Editing a nanobody against desulfoferrodoxin

The target is the ferrous iron-binding region of desulfoferrodoxin from Desulfurobacteriaceae: MKVFGPEPEGKRKHTPVIEAPAKVKKGEWFDVKVVVGKDIAHPNTKEHWIAHISLWAGDFLVAKADLEPEKAASEVIFKVKLEETTTLTAHAYCNLHGLWHSEEVTVEVEE

The starting nanobody, numbered sequentially rather than by an antibody scheme, is: QVQLQESGGGLVQAGGSLRLSCAASGSGVIILEMGWYRQAPGKEREQVAGIDIFEYTNYADSVKGRFTISRDNDTVYLQMNSLKPEDTAVYYCAAIAIRRGGSGGPFDYWGQGTQVTVSS

Backbone model:
Amino acid sequence: MKVFGPEPEGKRKHTPVIEAPAKVKKGEWFDVKVVVGKDIAHPNTKEHWIAHISLWAGDFLVAKADLEPEKAASEVIFKVKLEETTTLTAHAYCNLHGLWHSEEVTVEVEE
Amino acid sequence: QVQLQESGGGLVQAGGSLRLSCAASGSGVIILEMGWYRQAPGKEREQVAGIDIFEYTNYADSVKGRFTISRDNDTVYLQMNSLKPEDTAVYYCAAIAIRRGGSGGPFDYWGQGTQVTVSS
């Protein structure tokens, strides 16, 4: 988790939050939502916005969304399929303040 | 284990240019972002510029238009033009990475720093 900018609100504005099921069945598609600015809204202007959000399964990039300023909110729903219990992280890139990452979220895979 | 090796610091006259380099070495990681930070005596360390794995860039307002960050594989460069005495600082390379094999989340690490001194 990166903390370089003006605190105390920098971390709360930039840290992505993952919303995913705790358990899923092997090989079934499910939703993973990533939100930036859930606690404190992040700016969304031509000069200052969340430029991309990415979802990672361990060290493997699952998907990346590029967001246009003013036209796309800083949240994304990814449709994901897992074959084994996996720890997810999400990354968000602010065009002024760089890369931020979520807490880890473990999705248990059963079957 | 990972290491960052900075080079290119030195003494330069105001209005001049310098190019800093930072080479990342070590295996077992994916580098997500590399960047430059600086710290002048008696001041807090501040972000200067960064470039991520997708080549998105960020710059501090105080250096926009004068500094350019670029990346070639695991080496980043900071081209510093139109240098001013207030750019005098120790410049640190830093990286954010994740470990291959999925152990733990992202982590950051730092170089030892290189002195840039802008005179008169």

All structures and binding effects here are computed predictions, not experimental measurements.

Q: Does N58H, in the binder's CDR2, help, hurt or leave predicted binding unchanged?

A: It helps, and the variant becomes the parent, the best design so far. Asn58 hydrogen-bonds to the target's Tyr93 and lies against its Leu96 and Gly98. Histidine keeps a side-chain hydrogen bond and adds close contact with target Tyr93 and His97, so its polar ring probably fills the site more fully.

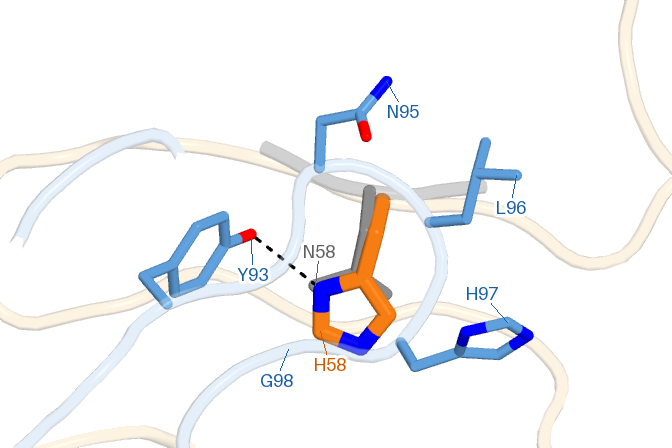
N58H, with the old side chain in gray, the new one in orange, and target residues including Tyr93, Leu96 and His97 in blue. In every panel, a dashed line is a polar contact in that particular model; some don't hold up in repeat predictions, and the text doesn't count them.

Q: How should L32V, in CDR1, rank against the parent in predicted binding?

A: Below it. Leucine and valine both touch the target's Trp56, His91 and Leu99. The shorter valine may fill this largely hydrophobic patch less snugly in this parent.

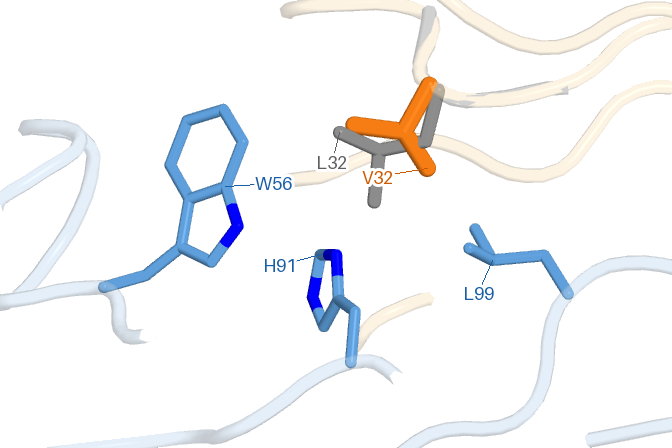
L32V beside target Trp56, His91 and Leu99.

Q: Which way does predicted binding move with D52N, in CDR2?

A: Sharply downward. Asparagine keeps aspartate's hydrogen bond to the target's His52 and its contact with Tyr93, so the contacts don't explain the drop. The two side chains are nearly the same shape, which suggests that the negative charge matters.

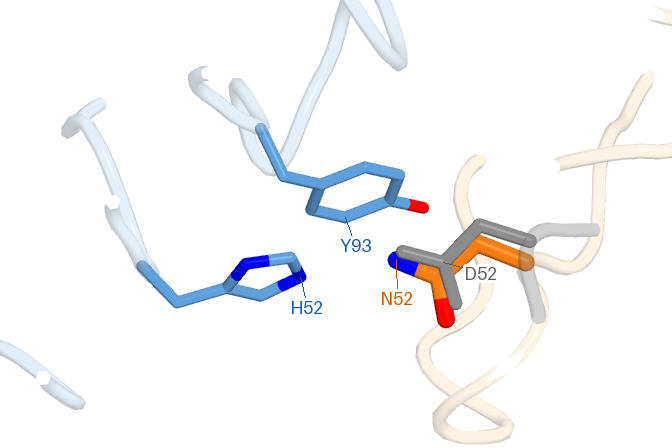
D52N beside target His52 and Tyr93.

Q: Is H58Y, in CDR2, a predicted improvement over the parent?

A: No, it's a big step backward. Histidine hydrogen-bonds to the target's Tyr93 and nestles against Leu96, His97 and Gly98, whereas the tyrosine variant cannot be placed reliably. Its larger ring may not fit, and its hydroxyl may reach too far to replace the bond.

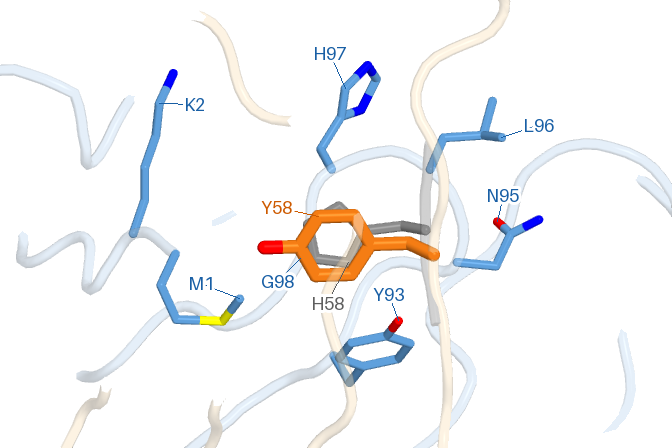
H58Y with nearby target residues, including Tyr93, Leu96 and His97.

Q: With F107Y, in CDR3, would the binder be expected to lose grip?

A: Yes, its grip is predicted to loosen. Neither ring makes lasting contact with the target, so the contacts offer no explanation. The added hydroxyl might disturb how the loop folds.

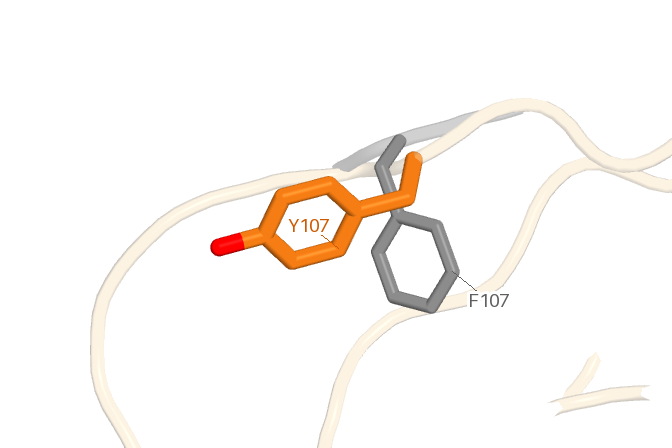
F107Y, with no target residue near enough to be drawn.

Q: Can you tell whether predicted binding gets worse or better with F54Y, in CDR2?

A: Much worse, most likely. Phe54 rests against the target's His52, Leu61 and Lys64, and tyrosine loses Leu61. Elsewhere, the binder's Gly105 loses its bond to target Glu104, while its Ile96 gains contact with target Leu99. A hydroxyl seems poorly suited to the greasy surface around Leu61.

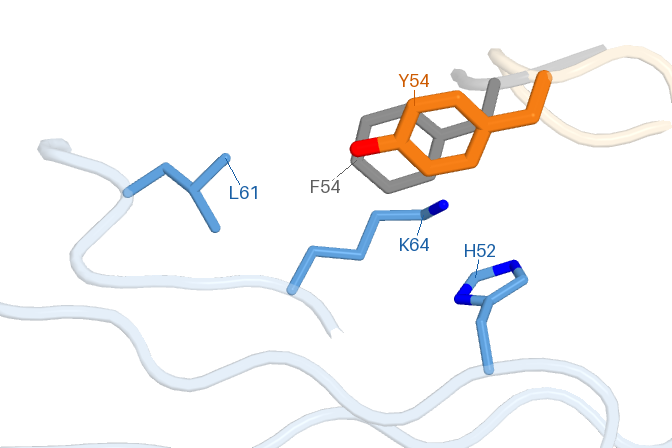
F54Y beside target His52, Leu61 and Lys64.

Q: How would you rate the predicted effect of D52M, in CDR2: helpful, harmful or neutral?

A: Very harmful. The binding mode becomes uncertain. Methionine lacks aspartate's charge and is a poor substitute for its hydrogen bond to the target's His52, which again suggests a need for a carboxylate.

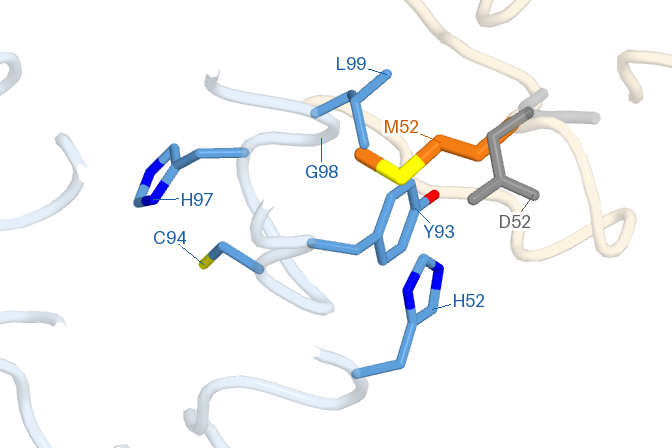
D52M laid onto the earlier design's pose, near target His52 and Tyr93.

Q: Where should a variant combining D52F and Y56H in CDR2 with I98L and D108I in CDR3 rank in predicted binding?

A: Far below the parent, and no dependable pose emerges. In the parent, the binder's Asp52 bonds to target His52, and its Tyr56 bonds to target Asp66 and Tyr93. Its Ile98 touches target Trp56 and Asp59, and its Asp108 bonds to the backbone of target Met1. Losing Asp52 is a plausible cause, given the earlier rounds, but no edit can be singled out.

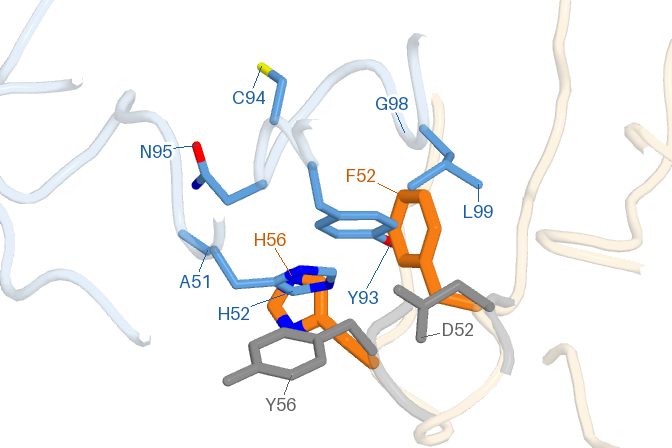
Y56H and D52F laid onto the earlier design's pose, near target Ala51, His52 and Tyr93.

Q: In which direction does H58F, in CDR2, send predicted binding?

A: Steeply downward, leaving the placement on the target in doubt. Phenylalanine cannot reproduce histidine's side-chain hydrogen bond to the target's Tyr93. Taken with the tyrosine result, this suggests that an aromatic ring alone is not enough.

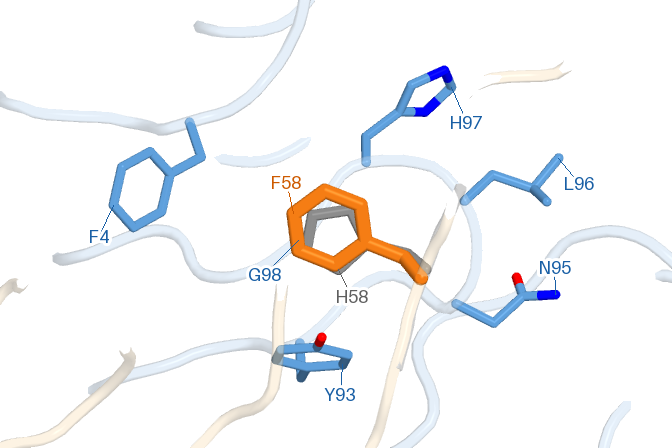
H58F near target Tyr93, Leu96, His97 and Gly98.

Q: Does I96V, in CDR3, improve on the parent's predicted binding?

A: No, it's a step backward. Isoleucine only grazes the target's Lys2 and Leu99, and valine grazes Met1 and Val3 instead. The binder's Leu32, Gln47 and Pro106 lose contact with target Leu99, Leu96 and His91, respectively. Isoleucine's extra carbon may help seat the surrounding interface.

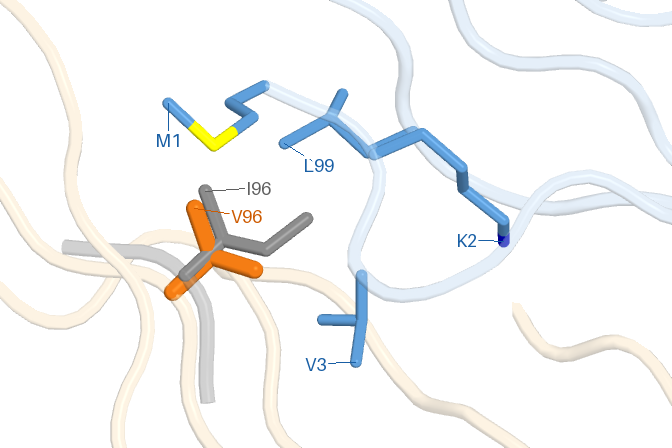
I96V near target Met1, Lys2, Val3 and Leu99.

Q: Would I30L, in CDR1, loosen the binder's predicted grip?

A: No, the modelled grip tightens, and this variant becomes the parent. Isoleucine lies against the target's charged Asp59, while leucine meets Trp56, a more natural partner for a hydrocarbon. The binder's Ile98 shifts from target Trp56 to Gly58, and its Arg100 gains a salt bridge with target Asp59. The benefit may come from this whole rearrangement.

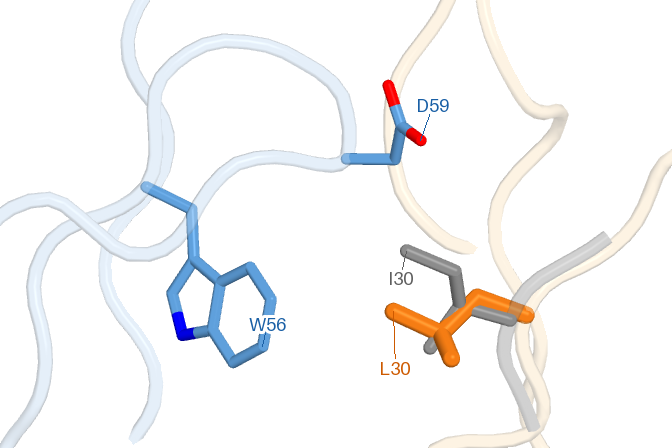
I30L beside target Trp56 and Asp59.

Q: Is binding expected to get worse or better with H58L, in CDR2?

A: Much worse, most likely. Leucine still touches the target's Tyr93 and His97, but loses histidine's hydrogen bonds to Tyr93 and its contact with Leu96 and Gly98. The binder's Gln47 and Thr57 lose their bonds to the target too. The variants at this position point to a need for a compact side chain that can hydrogen-bond.

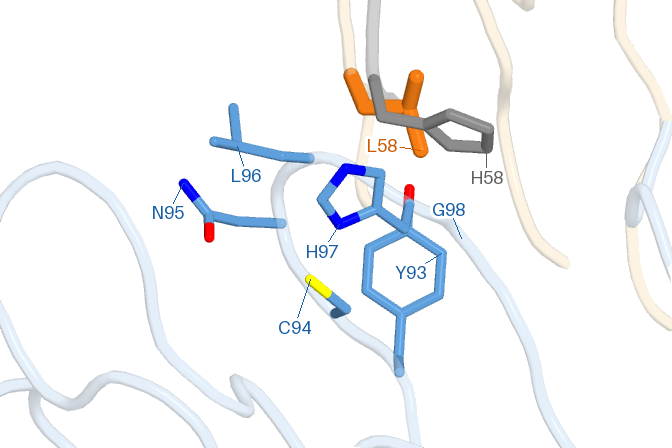
H58L near target Tyr93, Leu96, His97 and Gly98.

Q: Is D108G, in CDR3, predicted to help, hurt or be neutral?

A: It hurts. Aspartate brushes the target's Met1 and Val3, and glycine brushes Val3 and Phe4. The binder's Ala94 and Ile96 gain contact with target Phe4, but its Gln47 and Gly105 lose hydrogen bonds to target Leu96 and Glu104. Removing the side chain seems to make room for the target's N-terminus, at a cost elsewhere in this parent.

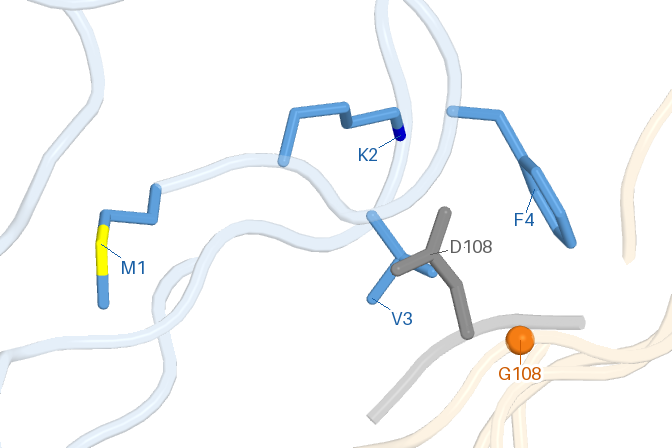
D108G near target Met1, Lys2, Val3 and Phe4.

Q: How does G105I, in CDR3, rank against the parent in modelled binding?

A: Below it. Glycine's backbone hydrogen-bonds to the target's Glu104, while isoleucine instead lies against Thr89, His101 and Glu104. The binder's Ile98 and Arg100 lose close contact with target Gly58 and Asp59. In this parent, the added surface apparently fails to repay those losses.

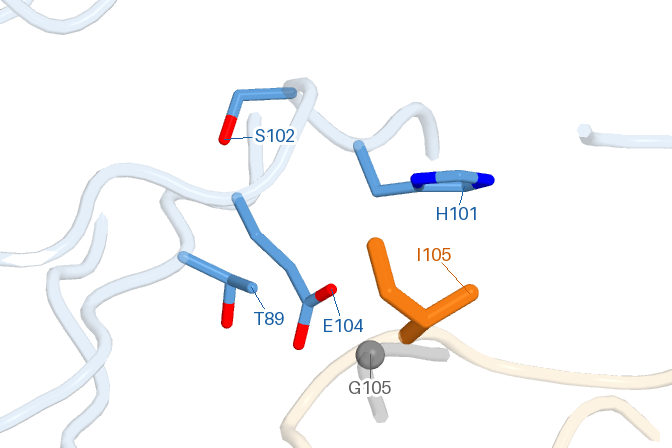
G105I beside target Thr89, His101 and Glu104.

Q: Which way does computed binding go with D108M, in CDR3?

A: Sharply downward. Methionine trades aspartate's faint contact with the target's Met1 and Val3 for equally faint contact with Val3 and Phe4. The binder's Glu33 loses its salt bridge to target Lys2, and its Gln47 loses the bond to target Leu96. Since glycine costs less, bulk may add to the penalty for removing aspartate.

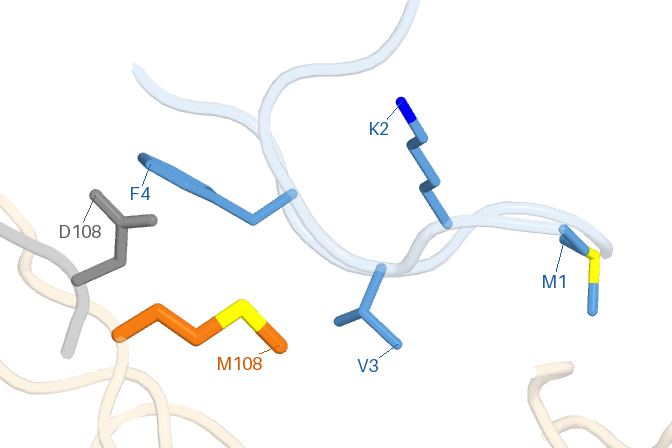
D108M near target Met1, Lys2, Val3 and Phe4.

Q: Is L32I, in CDR1, an improvement in predicted binding?

A: No, it's a large step backward. Of leucine's target partners, isoleucine keeps Leu99 but loses Trp56 and His91. Like valine, it branches next to the backbone, which may suit this site less well. Branching alone doesn't explain why it costs more than valine did.

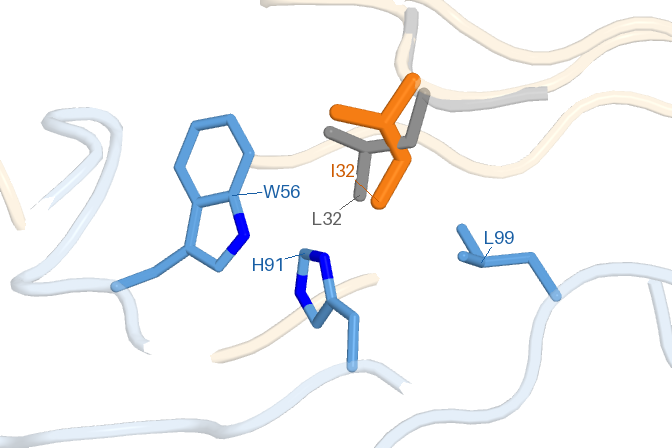
L32I beside target Trp56, His91 and Leu99.

Q: If E33N were made in CDR1, would the binder be predicted to lose grip?

A: Yes, its modelled grip loosens greatly. Glu33 forms a salt bridge with the target's Lys2, bonds to the backbone of Leu99 and touches Gly98. Asparagine merely rests against Leu99, and the binder's Gln47 and Thr57 lose their bonds as well. It is probably too short, besides lacking the charge.

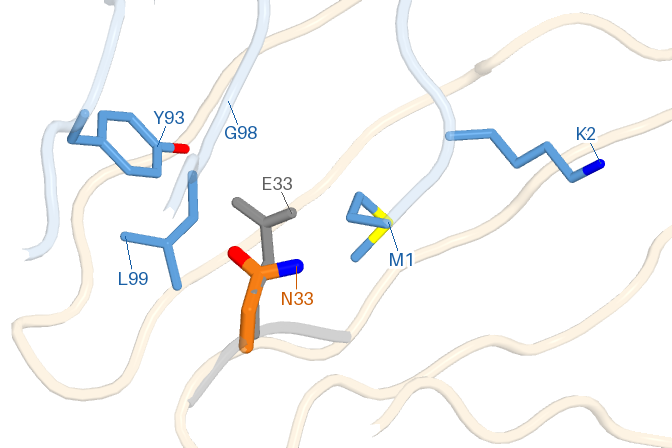
E33N near target Lys2, Gly98 and Leu99.

Q: Does predicted binding get worse or better when L32V in CDR1, E55G in CDR2, and G105I and D108G in CDR3 are made together?

A: Better, most likely, and all four edits are carried forward. The binder's Val32 only skims target Trp56 and Leu99, and its position 55 has no steady target contact before or after. Its Ile105 lies against target Thr89, His101 and Glu104. With Gly108 present, its Ala94 again meets target Phe4, and its Ile96 meets Val3 and Phe4. Meanwhile, binder Glu33 loses its salt bridge and binder Thr57 its bond to target Tyr93.

Three of these edits each lowered predicted binding alone, and E55G is untested alone. The edits may accommodate one another, or Gly55 may relax CDR2, but none can take the credit.

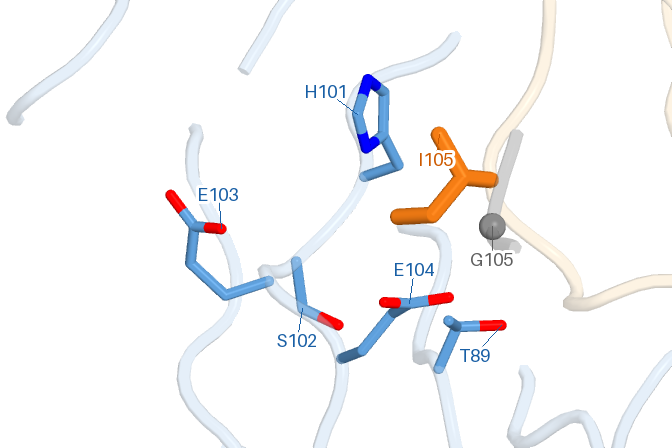
G105I beside target Thr89, His101 and Glu104.

The best design overall carries I30L, L32V, E55G, N58H, G105I and D108G. It is predicted to bind far better than the starting nanobody, with a confidently modelled interface.

Its sequence is: QVQLQESGGGLVQAGGSLRLSCAASGSGVLIVEMGWYRQAPGKEREQVAGIDIFGYTHYADSVKGRFTISRDNDTVYLQMNSLKPEDTAVYYCAAIAIRRGGSGIPFGYWGQGTQVTVSS

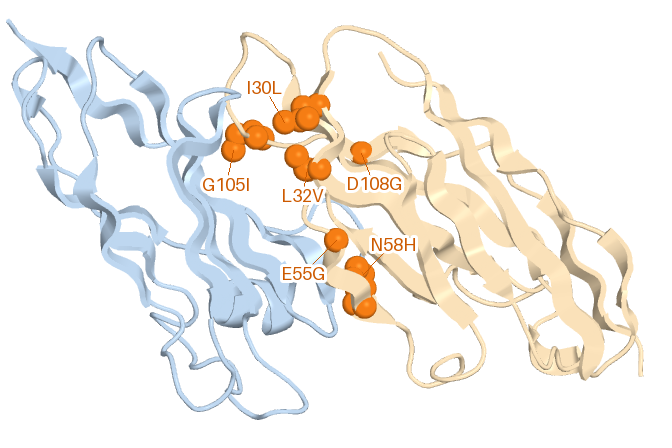
The whole final complex, with the target in pale blue, the binder in pale orange and side chains that differ from the start as orange spheres.

The predictions favor a closely fitted CDR2. That means a negatively charged Asp52 facing the target's His52, a hydroxyl-free Phe54 against target Leu61, and a compact, hydrogen-bonding His58 at target Tyr93. The binder's Tyr56 also bonds to target Asp66 and Tyr93, though it is never edited alone.

In CDR1, they favor Leu30 against the target's Trp56, and Glu33, which still reaches the backbone of target Leu99 after its salt bridge is gone. In CDR3, they favor Ile96, which ends up against target Val3 and Phe4, and phenylalanine at 107.

They disfavor uncharged replacements at binder positions 33 and 52, large aromatic or purely hydrophobic side chains at 58, tyrosine at 54, isoleucine at 32 and methionine at 108. The binder's Val32, Gly55, Ile105 and Gly108 are favored only as a set, so an edit that loses alone can still be worth testing in combination.